Engineer: The target is a beta-lactamase hydrolase-like protein phosphatase-like domain-containing protein from Nostocales: MHTIKKINNDLSICGQIDPEELKQLADEGYKSVLNLRSPDEQGFQDSEELDIQLLGLQYAHLPTKITEINPQIALQIFQKITELPKPTLIHCDSAVRAIAMVLMYIATKQGMCLEEAFKQAENLGLLENFVNVKS

The starting nanobody, numbered sequentially: QVQLQESGGGLVQAGGSLRLSCTYSGQSSNFNITGWFRQAPGKERETVATIIDDDEFTQYADAVKGRFTISRDNAKDTVYLEMNSLKPEDTAVYYCASLTVYGNPLRYLNWGQGTQVTVSS

Structure prediction before any mutation:
Amino acid sequence: MHTIKKINNDLSICGQIDPEELKQLADEGYKSVLNLRSPDEQGFQDSEELDIQLLGLQYAHLPTKITEINPQIALQIFQKITELPKPTLIHCDSAVRAIAMVLMYIATKQGMCLEEAFKQAENLGLLENFVNVKS
Amino acid sequence: QVQLQESGGGLVQAGGSLRLSCTYSGQSSNFNITGWFRQAPGKERETVATIIDDDEFTQYADAVKGRFTISRDNAKDTVYLEMNSLKPEDTAVYYCASLTVYGNPLRYLNWGQGTQVTVSS
Repeated sequence: MHTIKKINNDLSICGQIDPEELKQLADEGYKSVLNLRSPDEQGFQDSEELDIQLLGLQYAHLPTKITEINPQIALQIFQKITELPKPTLIHCDSAVRAIAMVLMYIATKQGMCLEEAFKQAENLGLLENFVNVKS
Repeated sequence: QVQLQESGGGLVQAGGSLRLSCTYSGQSSNFNITGWFRQAPGKERETVATIIDDDEFTQYADAVKGRFTISRDNAKDTVYLEMNSLKPEDTAVYYCASLTVYGNPLRYLNWGQGTQVTVSS
């Protein structure tokens, strides 16, 4: 079971959700899911959109490679986060893209300019292309 | 304010091992992002490894994958970088840095002072 991390009352993040655990999202009161994975990633779950919609949740899919994230793409993701009914779960493969986008979103909403938000996220390595190892 | 202190650096022969420690003081948090970084002379600082909250979410640079392991011991407020099969190109000052989701999450970046790792051939 992937660990869901609640960032605030509106936003949570996780890695790839196992199909048998999708029902838990509805039980925990989530209203929407934003998937950042590209369909060509190994382990992409083709049935996820349908499964989530059958649970009565809104689903959005913005395929985003971490090496392609730039200010324009970040603003598109931020706009989608703003639009989706809350609470929203944002996920990718290992949660790192999701964490980066959610932290930058919150920081910019609190007054940090987008350039500074990118600089800080890059300083922590959240915007670099890494191979994640689960143990 | 969180303060970070790195330790465990030193001189080691190629193929050797070192364990770096990054100890926190001044703050407790339920959600933390900690990274190990390095900077060799004349080069830009680069990310080595990150750990997000616990060891379930770890990332590694390609150059260290399979050789380095990042881990966290919450009881000791410490993040470790276990470095094995060291190479001369791993020679650098190693830094840790942390972020907590306390207040503005990106505003509380904290950096340690650095610890030198030197790998001789």

Analyst: All structures and binding outcomes here are computed, not measured.

Engineer: In CDR3, binder Asn104 rests against target Ala107. N104S: keep or toss?

Analyst: Either; predicted binding is unaffected, so the starting design stays. Serine only grazes target Gln110, suggesting the Ala107 contact matters little.

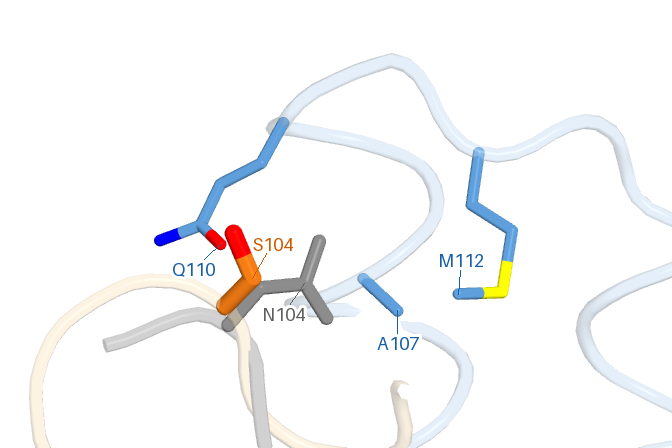
N104S near target Ala107 and Gln110, with the old side chain gray, the new orange and the target blue. Dashes in these pictures mark polar contacts in a single prediction; the text counts only contacts that most of the models share.

Engineer: Binder Phe57 in CDR2 touches target Ser94 and Ala95, and Leu99 in CDR3 touches target Leu124. Is the effect of F57I with L99V positive, negative or null?

Analyst: Positive, as predicted; this mutant becomes the running best. Ile57 keeps Ala95 and Val99 keeps Leu124. Smaller branched side chains may fit more easily, though neither mutation is isolated.

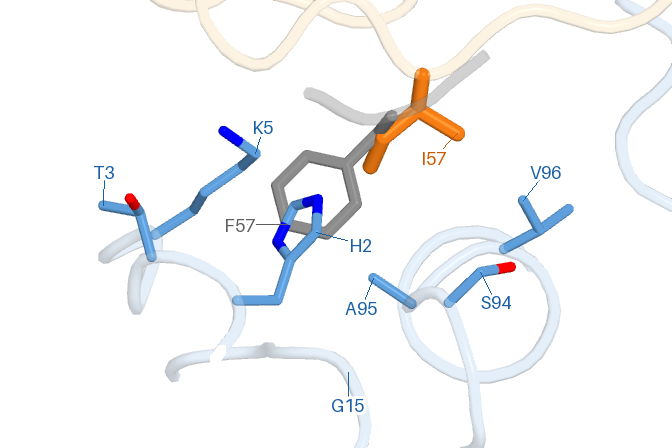
F57I near target Ser94 and Ala95.

Engineer: Binder Gln59 meets target Val96 and Phe130, and Val101 meets target Leu103. Report the expected outcome of Q59H with V101I.

Analyst: Likely comparable, so neither is kept. His59 loses Phe130 while the longer Ile101 adds target Ile7, perhaps an even trade.

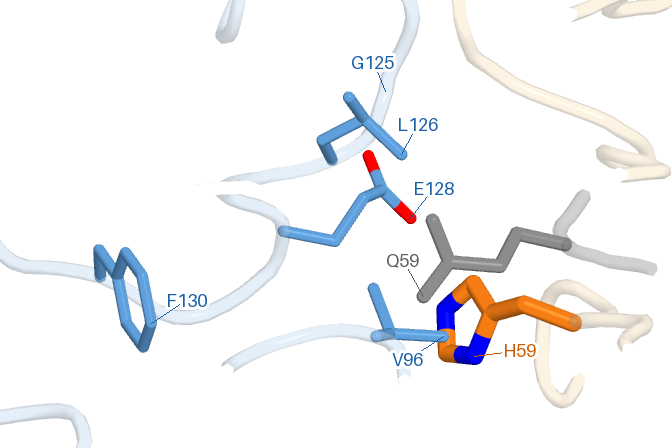
Q59H near target Val96 and Phe130.

Engineer: Binder Asp53 salt-bridges target Lys5; Tyr102 touches target Ile7 and hydrogen-bonds to the Lys6 backbone. Is my colleague right that D53A with Y102N binds more poorly?

Analyst: No, predicted binding is comparable, and the running best stands. Ala53 still touches Lys5, while Asn102 has no steady contact. Neighboring binder aspartates may satisfy the lysine.

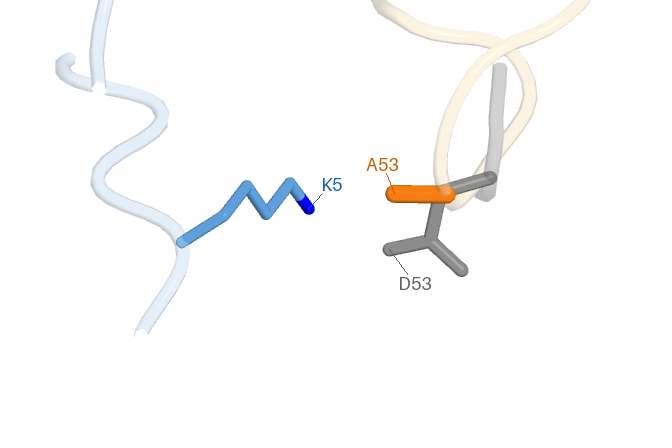
D53A beside target Lys5.

Engineer: Binder Phe31 in CDR1 lies against target Lys5, Ile7 and Ile99; Leu106 against target Leu103, Met104, Ala107, Met112 and Gln120. Does F31L with L106M make a better or worse binder?

Analyst: Neither, by prediction, so both are dropped. The pose shifts, leaving Leu31 on Ile7 and Met106 on target Leu103 and Ile106. New contacts, including binder Tyr108 on Ala107, may compensate.

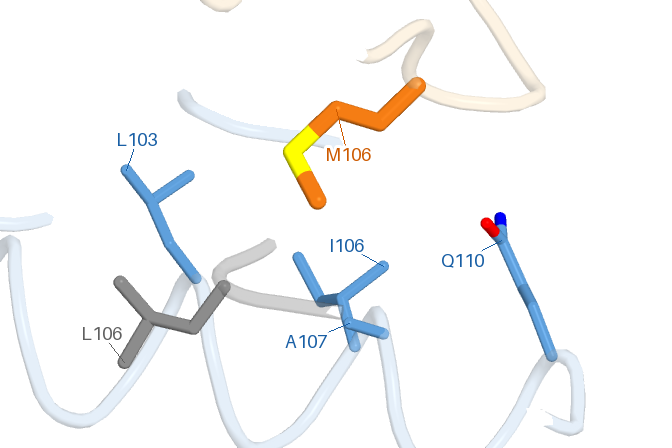
L106M near target Leu103 and Ile106, with the old binder laid onto the new pose.

Engineer: Binder Ser28 has no steady contact; Arg107 touches target Met112 and hydrogen-bonds to the Gln110 backbone. Does S28I with R107N push affinity up or down?

Analyst: Down, in the prediction, so we discard it. Neither new residue holds the target. Asparagine is probably too short to replace arginine's contacts.

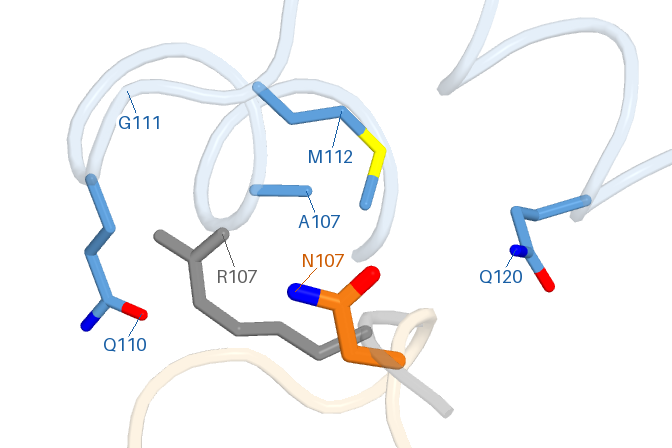
R107N near target Gln110 and Met112.

Engineer: The backbone of binder Gly103 hydrogen-bonds to target Gln110. G103L: keep or toss?

Analyst: Either; modelled binding holds level, and glycine stays. Leucine merely brushes Gln110, so that bond seems dispensable.

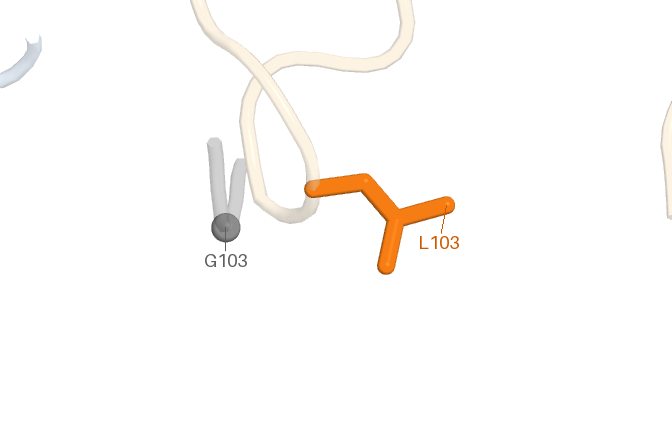
G103L, with no target residue close enough to draw.

Engineer: At that same glycine, is G103N positive, negative or null when paired with S28I, at the noncontacting serine?

Analyst: Null, as computed; neither is adopted. Asn103 preserves the backbone bond and Ile28 again makes no steady contact. That points toward R107N as the earlier liability.

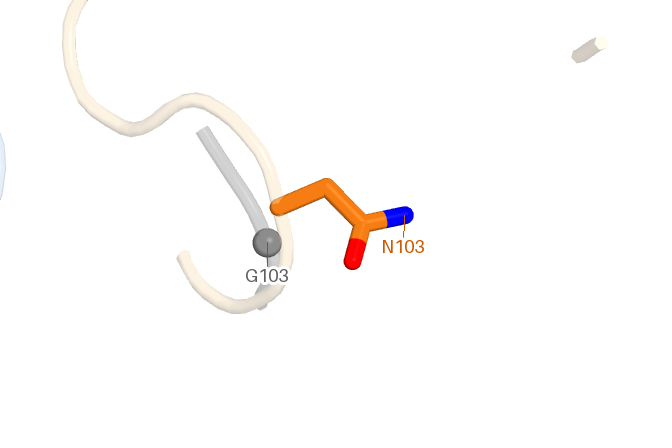
G103N, with no target residue close enough to draw.

Engineer: Report the expected outcome of F31R, replacing the binder ring on target Lys5, Ile7 and Ile99.

Analyst: Likely comparable, and phenylalanine stays. Arginine finds no steady contact, but binder Val101 reaches Ile7, possibly covering some of the exposed hydrophobic surface.

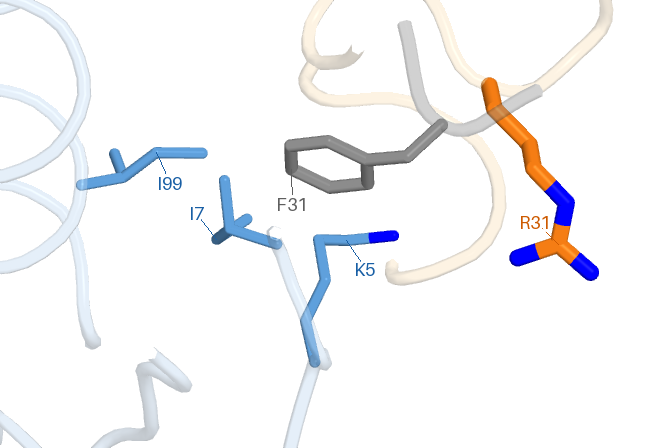
F31R near target Lys5, Ile7 and Ile99.

Engineer: Binder Asp55 salt-bridges target Lys5, and Leu106 still occupies the patch around target Leu103 and Ala107. My colleague expects D55G with L106I to bind more poorly. True?

Analyst: No, it is predicted to bind more strongly and becomes the running best. Gly55 lets go, and Ile106 meets target Ile106 in a shifted pose. Binder Arg45 now hydrogen-bonds to target Asn123, binder Trp111 rests against that asparagine, and binder Tyr108 reaches target Met112. This reseating may outweigh the lost contacts, but neither mutation earns sole credit.

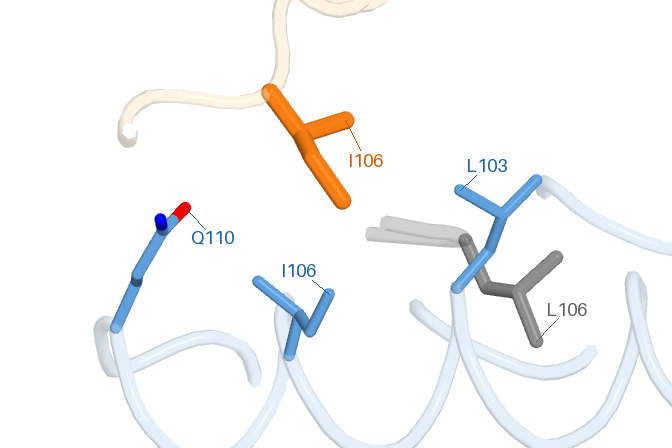
L106I near target Leu103 and Ile106, with the old binder laid onto the new pose.

Engineer: Binder Asn30 in CDR1 has no steady contact. Does N30T make a better or worse binder?

Analyst: Neither; the prediction is comparable, so asparagine remains. Threonine also stays clear of the target, which probably explains it.

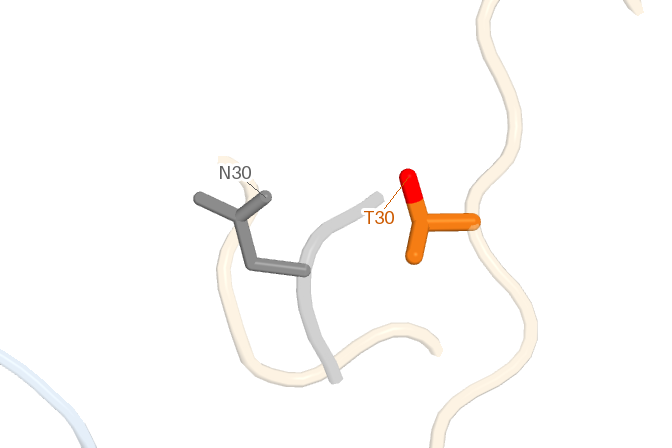
N30T, with the old binder laid onto the new pose and no target residue close enough to draw.

Engineer: Binder Ala97 touches target Asn123, and Asn104 now skims target Gln110. Does A97V with N104D push affinity up or down?

Analyst: Up, by prediction, giving a new running best. Val97 adds target Leu124, while Asp104 shows no steady contact. Fuller hydrophobic packing is a plausible cause, although the mutations arrive together.

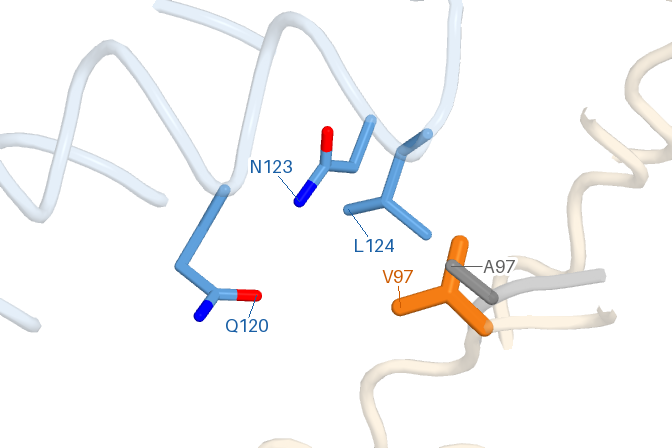
A97V near target Asn123 and Leu124.

Engineer: Binder Phe31 still covers target Lys5, Ile7 and Ile99, and Asp54 salt-bridges Lys5. F31Y with D54Y: keep or toss?

Analyst: Toss; predicted binding worsens greatly. Tyr31 keeps those contacts. Tyr54 gives up the salt bridge, hydrogen-bonds to the backbone of target Thr3 and Gly15, and presses against target Ile13, Cys14 and Ala95. Meanwhile binder Ile52 loses target Ile99 and Gln59 loses target Val96. The lost charge or added bulk may unseat CDR2, though Tyr31 could contribute.

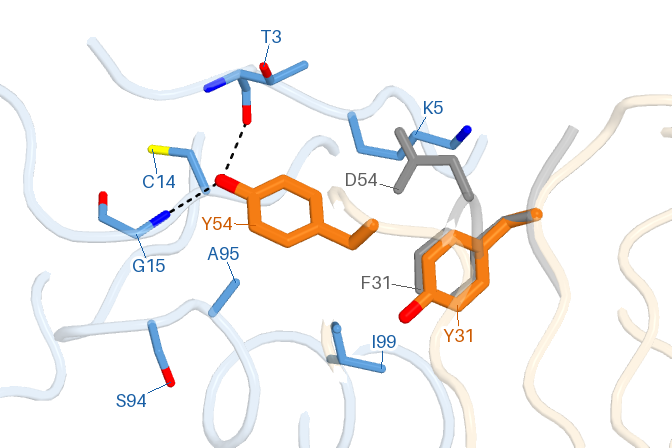
D54Y and F31Y near target Thr3, Lys5 and Ile99, with the old binder laid onto the new pose.

Engineer: Binder Thr58 has no steady contact, and Ser98 grazes target Leu124. Is T58V with S98Y positive, negative or null?

Analyst: Strongly negative in the prediction, so it is discarded. Neither new residue engages the target, and the pose shifts, parting binder Val97 from target Asn123 and binder Thr47 from target Glu128. Tyrosine might distort the base of CDR3, but T58V cannot be excluded.

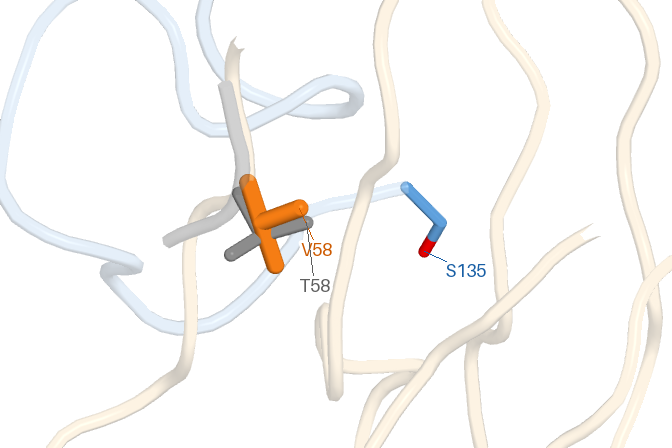
T58V near target Ser135.

Engineer: Binder Pro105 lightly touches target Gln110. Report the expected outcome of P105R.

Analyst: Likely improved; it becomes the running best. Arginine also just brushes Gln110, so direct contact doesn't explain the gain. Binder Tyr108 picks up target Ala107, while Asp53 loses its salt bridge to target Lys5. Removing proline may let CDR3 settle differently.

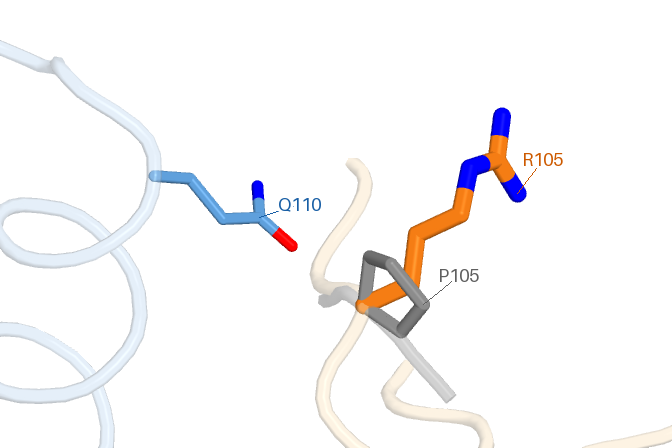
P105R beside target Gln110.

Engineer: Binder Asn30 now grazes target Lys6 and Ile7; Asp104 hydrogen-bonds to target Asn8, close to the like-charged Asp10. Does N30Y with D104S bind more poorly, as my colleague thinks?

Analyst: No, predicted binding is comparable, so neither is kept. Tyr30 has no steady contact, and Ser104 skims target Ile106 and Gln110. Relief from repulsion and a new bond from the binder's Gly103 backbone to Asn8 may offset the lost hydrogen bond.

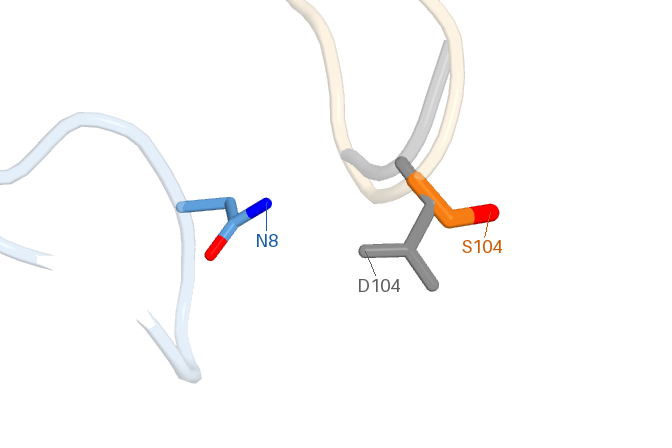
D104S near target Asn8.

Engineer: Which design is best overall?

Analyst: The one carrying D55G, F57I, A97V, L99V, N104D, P105R and L106I, predicted to bind far better than the start, with a confidently modelled interface: QVQLQESGGGLVQAGGSLRLSCTYSGQSSNFNITGWFRQAPGKERETVATIIDDGEITQYADAVKGRFTISRDNAKDTVYLEMNSLKPEDTAVYYCVSVTVYGDRIRYLNWGQGTQVTVSS

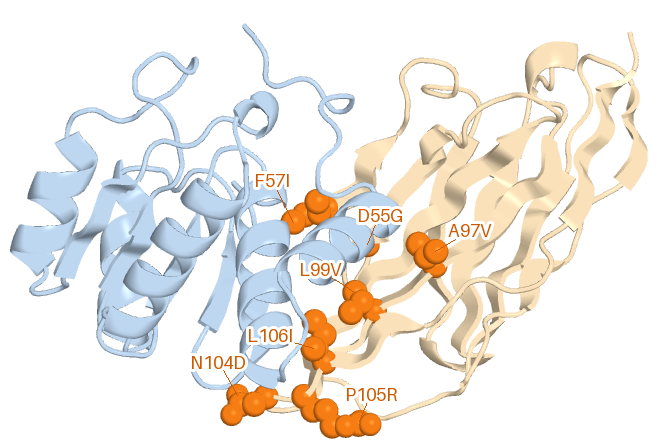
The final complex, with the target pale blue, the binder pale orange and the mutated side chains as orange spheres.

Engineer: What does this target want from a binder?

Analyst: The predictions favor hydrophobic CDR3 side chains against its helices: valines at binder positions 97 and 99 on target Leu124, isoleucine at 106 on target Leu103, Ile106 and Ala107, and tyrosine at 108 on target Ala107 and Met112. They also favor an acidic CDR2, with Asp54 and Glu56 pairing with target Lys5. Framework Arg45 and Thr47 add hydrogen bonds to target Asn123 and Glu128.

Binder Phe31 covers target Ile7 and Ile99 but appears replaceable, and positions 30, 103 and 104 look tolerant. Arginine is favored over proline at 105. The predictions argue against tyrosine at 54 or 98 and against shortening Arg107, although each of those warnings comes from a paired mutation.